Mutating a minibinder against a bacterial MmcQ/YjbR protein

The target is a bacterial DNA-binding protein of the MmcQ/YjbR family, or possibly one domain of it.

Target sequence: MPLSFADVREMALALPGVGEGTSYGTPALKLGKKMLARLKEDGETLVIKLGFDERDMLMEAAPESFFITEHYRAYPYVLVRLAHVHPPTLRRLIEQAWREAAPKRLLQAFEGRGSASPKAGAAPLRRSRVRRPCAG

The binder is an 87-residue minibinder that starts as: QRLFRRLRARFRRYFRAFPGPLTDEHRRMLRRIERVFERRINKVLRKARKKRNGKKAKKLEKKIYRMMEFLLAYFQYEIENNDRNNQ

The predicted pose of the binder on its target:
């Protein structure tokens, strides 16, 4: 099933202090006054806050999922095709946007509570030595 | 420099552990990922070396680590789900 904004909402609302509102006439997920992400008018594209270096890397590596328009060139956001982005990557994007916006106390409380990653064991790629994944 | 070597070693370890033979499509994707990783990470590393402030350099190194994690997670998922489609 392709991901939708409902999935974005579920992932984001699991993070402390995140609420839903609107921005530019479409649904948005916010931490206080800071917009973390919003749905584009097409109902299929997520606009999410992400630094320029990370954005440019993801666009180059996975252009089927990540892009910008000229408007966004000067702003630290990336456009995400929800039908193509992988669920663990979307979860990481949402958590990263939250971490950049969160005040220190909120971030520390989140980390001190044993940090239930929004995806429950969706810890970053474990570097997990995918052990003998070769089952033969 | 050390961070870059660790990231590359982690990348290579993942591929060494990949189950079964890689398809040609997997190999093309992995080559593309490696080029992107090296080019973008080297750009960020050059910025980190130009900054004389140790705090800013450490923030850039953390960014590089996050960039690597995004990339590896994305392509690990892609490879694992391509197996389901092929196998």
């Amino acid at each position: 099933m392709p991901l939708s904004f409902a999935d974005v909402r579920e992932m984001a609302l699991a993070l402390p202090g995140v609420g839903e509102g609107t921005s530019y006439g479409t649904p948005a997920l916010k931490l206080g006054k800071k917009m973390l992400a919003r749905l584009k008018e097409d109902g299929e594209t997520l606009v999410i806050k992400l630094g320029f270096d990370e954005r440019d890397m993801l666009m180059e590596a996975a252009p089927e999922s990540f892009f910008i328009t000229e408007h966004y060139r000067a702003y630290p956001y990336v456009l995400v095709r929800l039908a193509h982005v992988h669920p663990p990557t979307l979860r990481r994007l949402i958590e990263q946007a939250w971490r950049e916006a969160a005040p220190k106390r909120l971030l520390q409380a989140f980390e001190g509570r044993g940090s239930a990653s929004p995806k429950a064991g969706a810890a970053p790629l474990r570097r997990s030595r995918v052990r003998r994944p070769c089952a033969g | 420099q050390r961070l870059f070597r660790r990231l590359r070693a982690r990348f290579r370890r993942y591929f060494r552990a990949f189950p079964g033979p890689l398809t040609d499509e997997h190999r093309r994707m992995l080559r593309r990922i490696e080029r992107v990783f090296e080019r973008r990470i080297n750009k960020v590393l050059r910025k980190a070396r130009k900054k004389r402030n140790g705090k800013k350099a450490k923030k850039l190194e953390k960014k590089i680590y996050r960039m690597m994690e995004f990339l590896l997670a994305y392509f690990q998922y892609e490879i694992e789900n391509n197996d389901r489609n092929n196998q």

The site is mostly helical. It combines acidic target residues (D53, E54, E60), a nonpolar patch (M57, L58, A61) and a neighbouring stretch from H86 to E100. The binder meets it with helices 2 and 3. All structures and binding outcomes here come from computation, and none is measured.

Each variant is compared with the parent, the best design so far, and its mutations are dropped unless stated otherwise. From here on, residues are the binder's unless marked as the target's.

Do M67I and Y77F favour or disfavour complex formation? Prediction: strongly disfavour. On helix 3, I67 keeps methionine's contacts with target E54 and M57 but loses target D53. F77, without the hydroxyl, still lies against target H86, P87 and P88. The binder shifts, and neither mutation can be blamed alone.

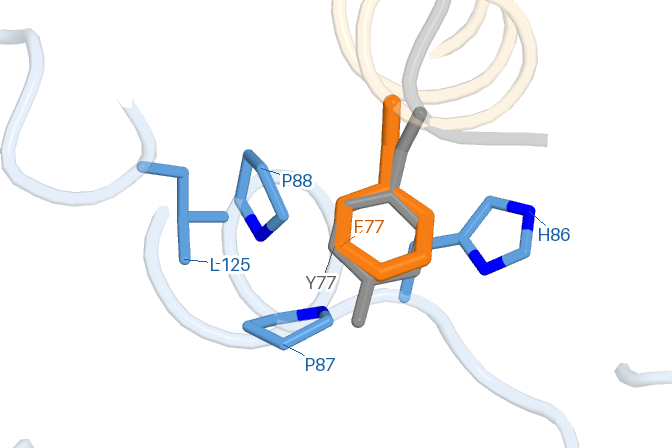
Y77F beside target H86, P87 and P88, with the old side chain gray, the new one orange and target residues blue. Each close-up shows one of several predicted models, with close polar atoms joined by dashes; a bond that most other predictions lack is treated as absent in the text.

Where does the R66Q, Y77E variant stand in binding? Prediction: far behind the parent. Q66 gives up arginine's salt bridges to target E54 and E100 and its hydrogen bond to target Q96. E77 loses target P87, and a carboxylate probably suits that proline-rich surface less than a ring does.

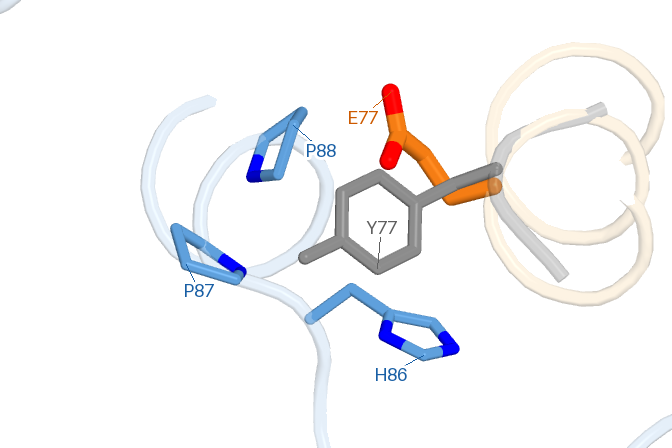
Y77E with target H86, P87 and P88.

What do R10E and E69M do to the interaction? Prediction: nothing notable. Position 10, on helix 1, has no lasting target contact with either charge. On helix 3, M69 rests against target R92, which glutamate only grazes, without evident benefit.

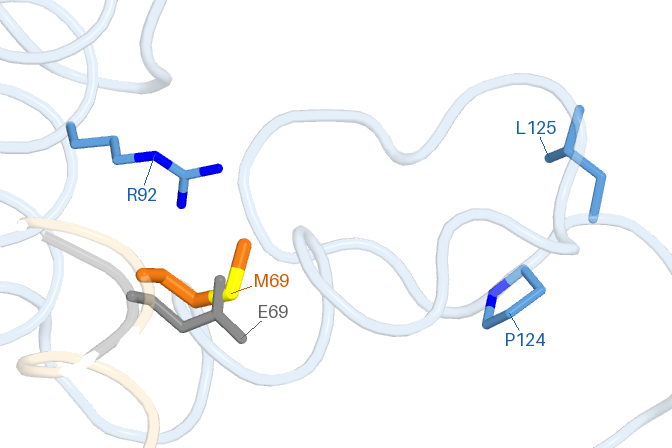
E69M with target R92, P124 and L125.

Is complex formation favoured by V36F and E69Y? Prediction: strongly disfavoured. The variant cannot be placed reliably, so its contacts are unknown. In the parent, V36 on helix 2 sits against target E60 and A61, where a phenyl ring may be too bulky, though Y69 could also contribute.

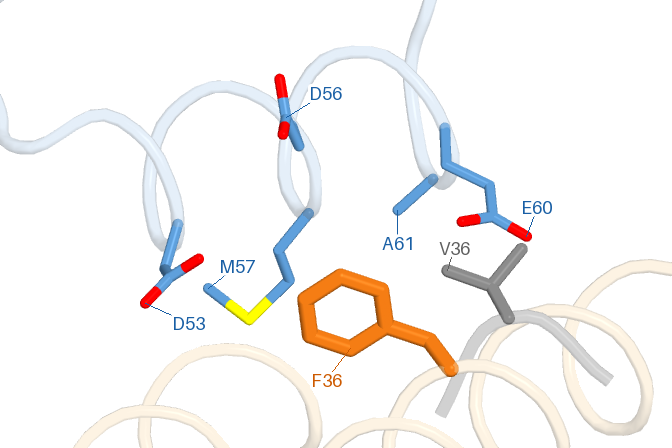
V36F with target M57, E60 and A61.

How does the R40W, M67I variant compare in binding? Prediction: far behind the parent. No dependable binding arrangement emerges. The parent's R40, on helix 2, forms a salt bridge with target E60, and both R40 and M67 touch target M57. Reshaping two neighbours of that methionine may spoil the fit.

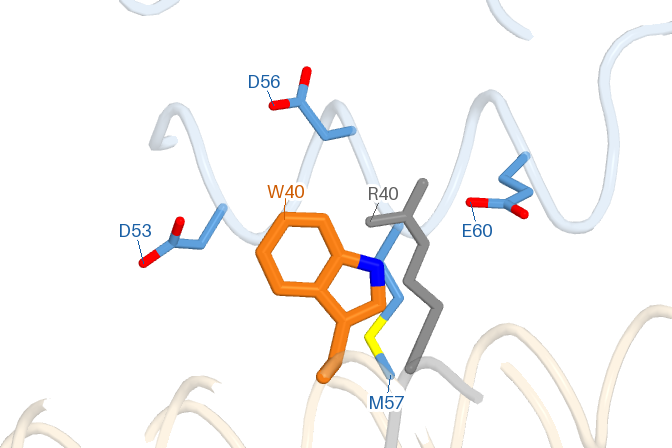
R40W with target D56, M57 and E60.

How do R10Y and P19V affect the interaction? Prediction: it holds. Position 10 stays out of contact, and loop residue 19 loses only a faint touch on target C134. As the binder shifts, E69 meets target R92 and Y74 loses its backbone hydrogen bond to target H86.

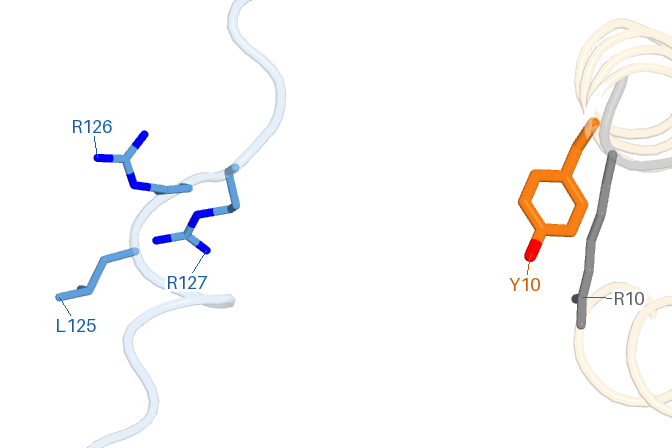
R10Y with target L125, R126 and R127.

Do V36H and F75I favour or disfavour the complex? Prediction: strongly disfavour. The parent's V36 and F75 both touch target A61, from helices 2 and 3, while the variant has no trustworthy placement. Adding a larger, polar histidine and removing the phenyl ring may disrupt this nonpolar contact.

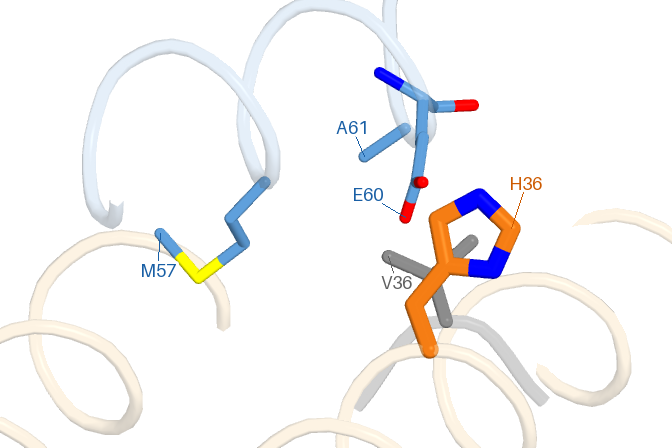
V36H with target M57, E60 and A61.

Where do G20L and R32E leave binding? Prediction: level with the parent. Loop position 20 makes no stable contact before or after. On helix 2, E32 loses arginine's hydrogen bonds to the backbone of target E60 and A61, which suggests they are dispensable here.

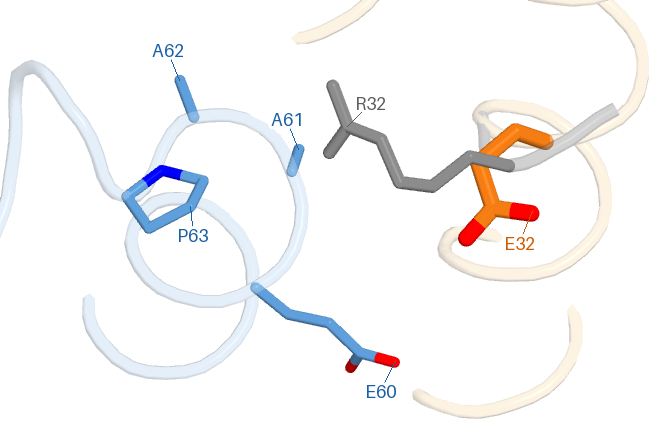
R32E with target E60, A61 and A62.

What does R40W alone do to the interaction? Prediction: little changes. Tryptophan loses target D56 and the salt bridge to target E60, but keeps target M57, reaches target D53 and hydrogen bonds to target E54. The gains may offset the losses. This points to M67I, alone or in combination, as the trouble in their earlier pairing.

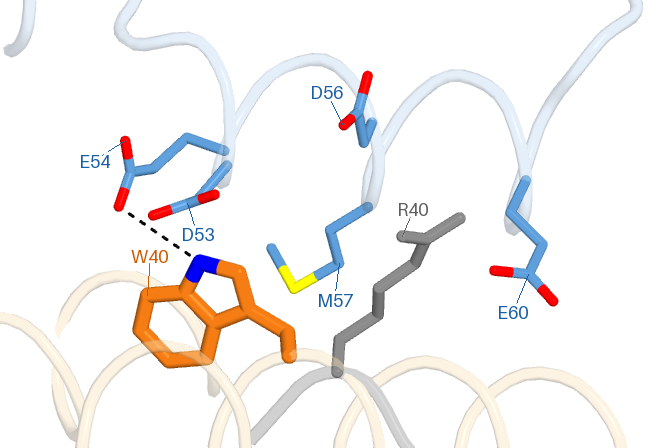
R40W with target D53, E54, M57 and E60.

Is complex formation favoured by R66H and Q76F? Prediction: disfavoured. Histidine, shorter and mostly uncharged, loses arginine's links to target E54, Q96 and E100. Farther along helix 3, F76 loses a glancing contact with target V130. The two effects cannot be separated.

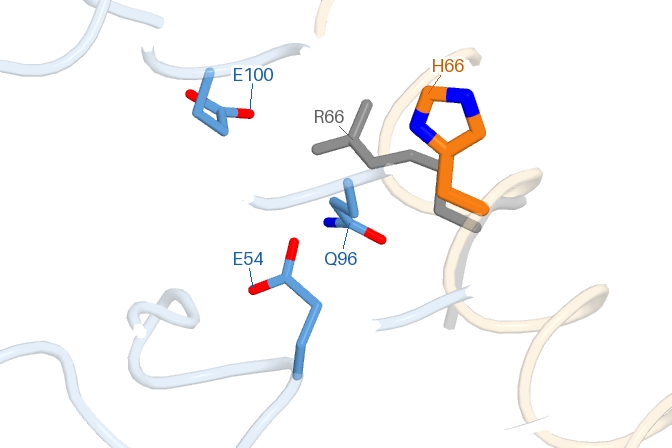
R66H with target E54, Q96 and E100.

Where does the L72M, Y74V variant stand in binding? Prediction: far behind the parent. Its position on the target is uncertain. The parent's L72 has no regular target partner, whereas Y74 nestles among target A62, F66, H86 and T89 and hydrogen bonds to target E64 and S65. Valine is probably too small to replace it.

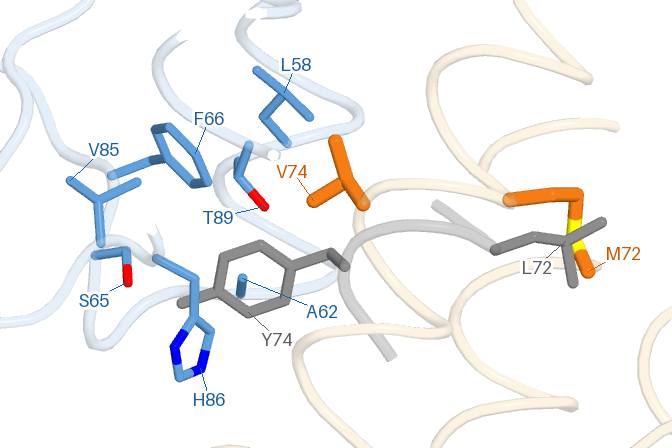
Y74V and L72M with target A62, S65, F66, H86 and T89.

What does R66N do to the interaction? Prediction: it holds. Asparagine only brushes target Q96, and the salt bridges to target E54 and E100 disappear. Their loss alone therefore seems not to explain the earlier setbacks involving position 66, which casts more suspicion on Y77E and Q76F.

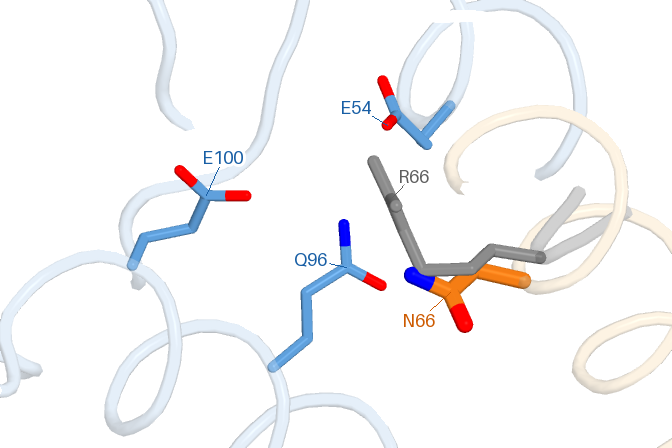
R66N with target E54, Q96 and E100.

Do P19Y and L71F favour or disfavour the complex? Prediction: disfavour. Y19 makes no lasting contact. F71, on helix 3, touches target M57 as leucine does, but the binder moves and V36 loses target A61. The larger ring may be pushing its neighbours out of place.

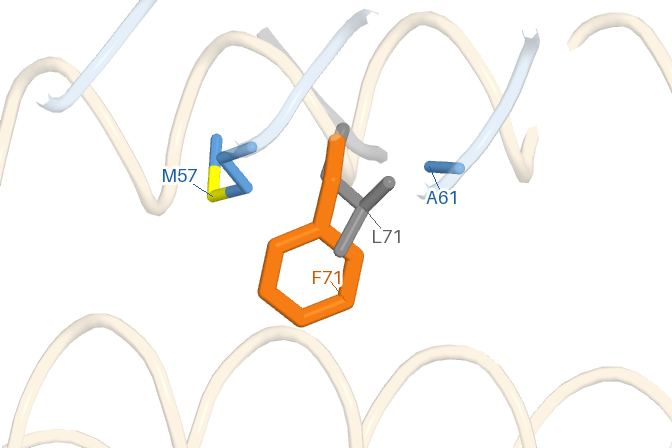
L71F with target M57 and A61.

How does the Y74R variant compare in binding? Prediction: behind the parent. Arginine keeps target A62 and H86 and forms a salt bridge with target E64, but loses target S65, F66 and T89. The new charge pair apparently cannot make up for the fit of the aromatic ring.

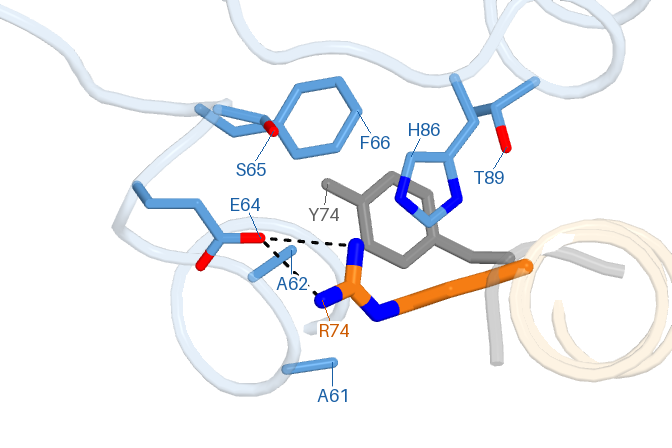
Y74R with target A62, E64, F66, H86 and T89.

What does A73I do to the interaction? Prediction: it tightens it. Alanine, on helix 3, scarcely reaches target T89 and R92, while isoleucine settles against both and adds target P88, probably filling spare room. E69 also gains contact with target R92, although Y74 loses its backbone hydrogen bond to target H86. This variant becomes the parent.

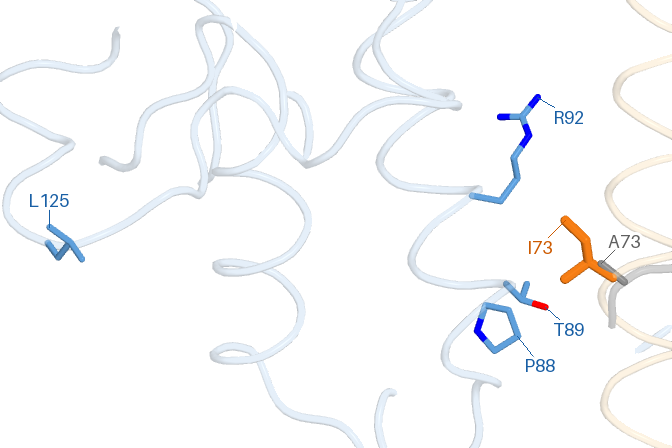
A73I with target P88, T89 and R92.

Is complex formation favoured by R32I and L71W? Prediction: strongly disfavoured. I32 loses the hydrogen bond to the backbone of target A61, while W71 keeps target M57 and adds target A61. Since losing R32 is tolerated in an earlier variant, excess bulk at 71 is the likelier cause.

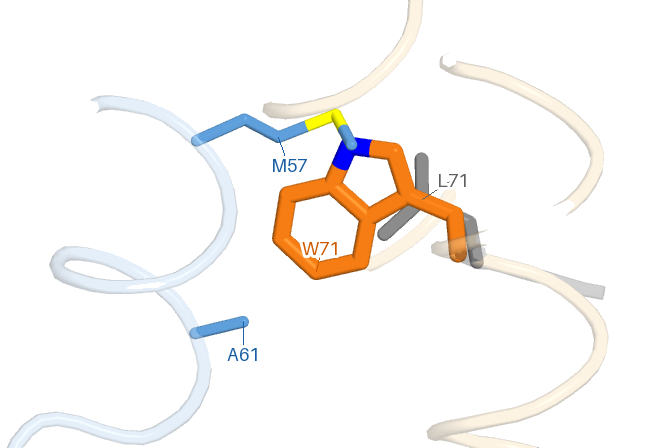
L71W with target M57 and A61, the old binder superimposed on the new pose.

Where do E69R and Y74K leave binding? Prediction: far behind the parent. No reliable complex emerges. E69R turns the salt-bridge partner of target R92 into a like charge, and Y74K removes the ring lying against target A62 and H86. Either could hurt.

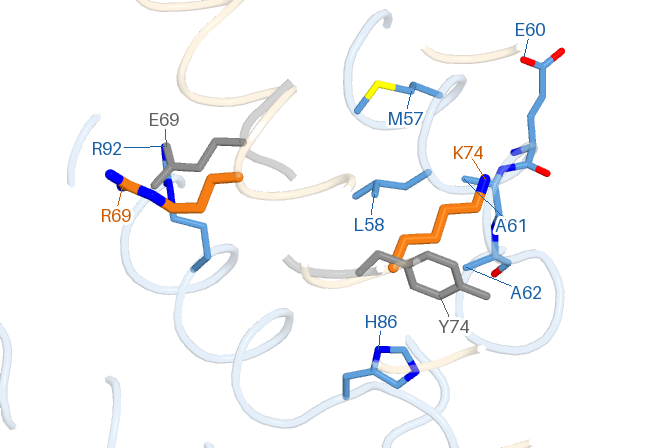
E69R and Y74K with target A62, H86 and R92, the variant superimposed on the parent's pose.

How do V36I and G54P affect the interaction? Prediction: they tighten it. V36 touches target M57 and E60 in this parent, while the slightly larger I36 touches target E60 and A61. Position 54, in helix 3, stays off the target, though proline may stiffen the backbone there. Neither mutation can take sole credit, and both are carried into the new parent.

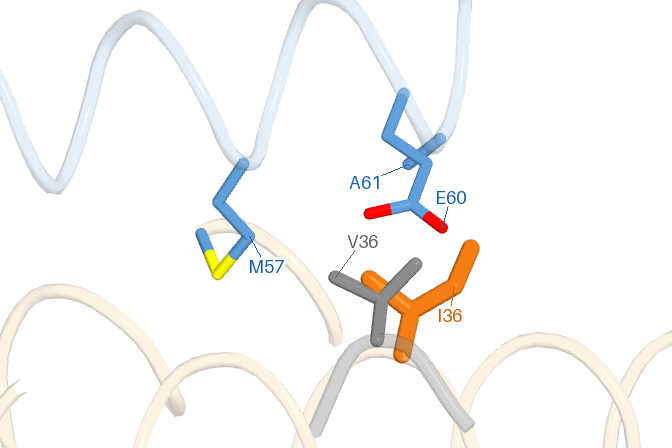
V36I with target M57, E60 and A61.

Does R40W favour or disfavour complex formation in this parent? Prediction: disfavour. Tryptophan keeps only target M57, losing target D56 and the salt bridge to target E60, while I73 loses target T89. This time W40 gains nothing at target D53 or E54, which may explain why a mutation tolerated earlier now carries a cost.

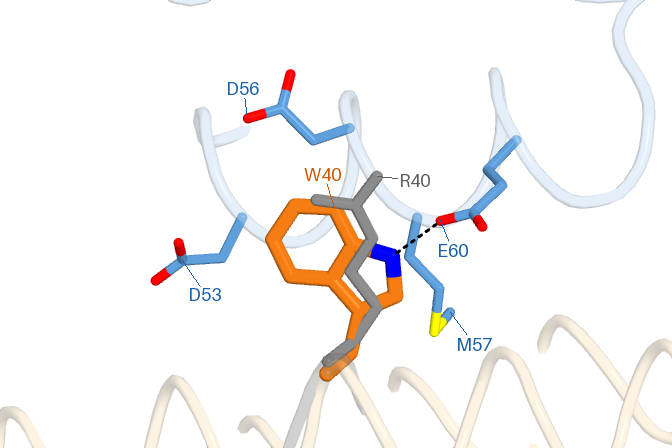
R40W with target D53, D56, M57 and E60.

The best design overall carries V36I, G54P and A73I. It is predicted to bind far better than the start, with a confidently modelled interface.

Final sequence: QRLFRRLRARFRRYFRAFPGPLTDEHRRMLRRIERIFERRINKVLRKARKKRNPKKAKKLEKKIYRMMEFLLIYFQYEIENNDRNNQ

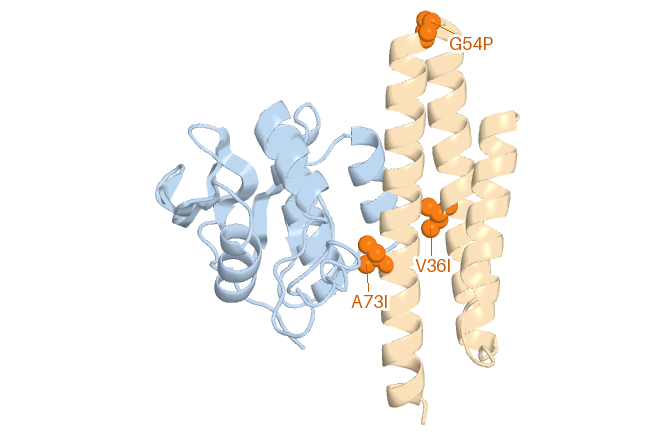
The final complex, with the target pale blue, the binder pale orange and the V36I, G54P and A73I side chains as orange spheres.

For this target, the predictions favour a closely fitted nonpolar core. M67 and L71 cover target M57, and F70 lies against target L58 and L93. They favour isoleucine over alanine at 73, beside target P88, T89 and R92, and keeping the tyrosines at 74 and 77 around target H86. At 36, a modest branched side chain appears to suit target E60 and A61.

Around that core, the favoured design pairs opposite charges: R39 and R40 with target E60, K47 and K63 with target D53, and E69 with target R92. The arginines at 32 and 66 appear replaceable. The predictions argue against arginine at 74 and, in the final design, tryptophan at 40. Less certainly, because the evidence comes from paired mutations, they discourage rings at 36 or 71, isoleucine at 67, valine or lysine at 74, and glutamate at 77.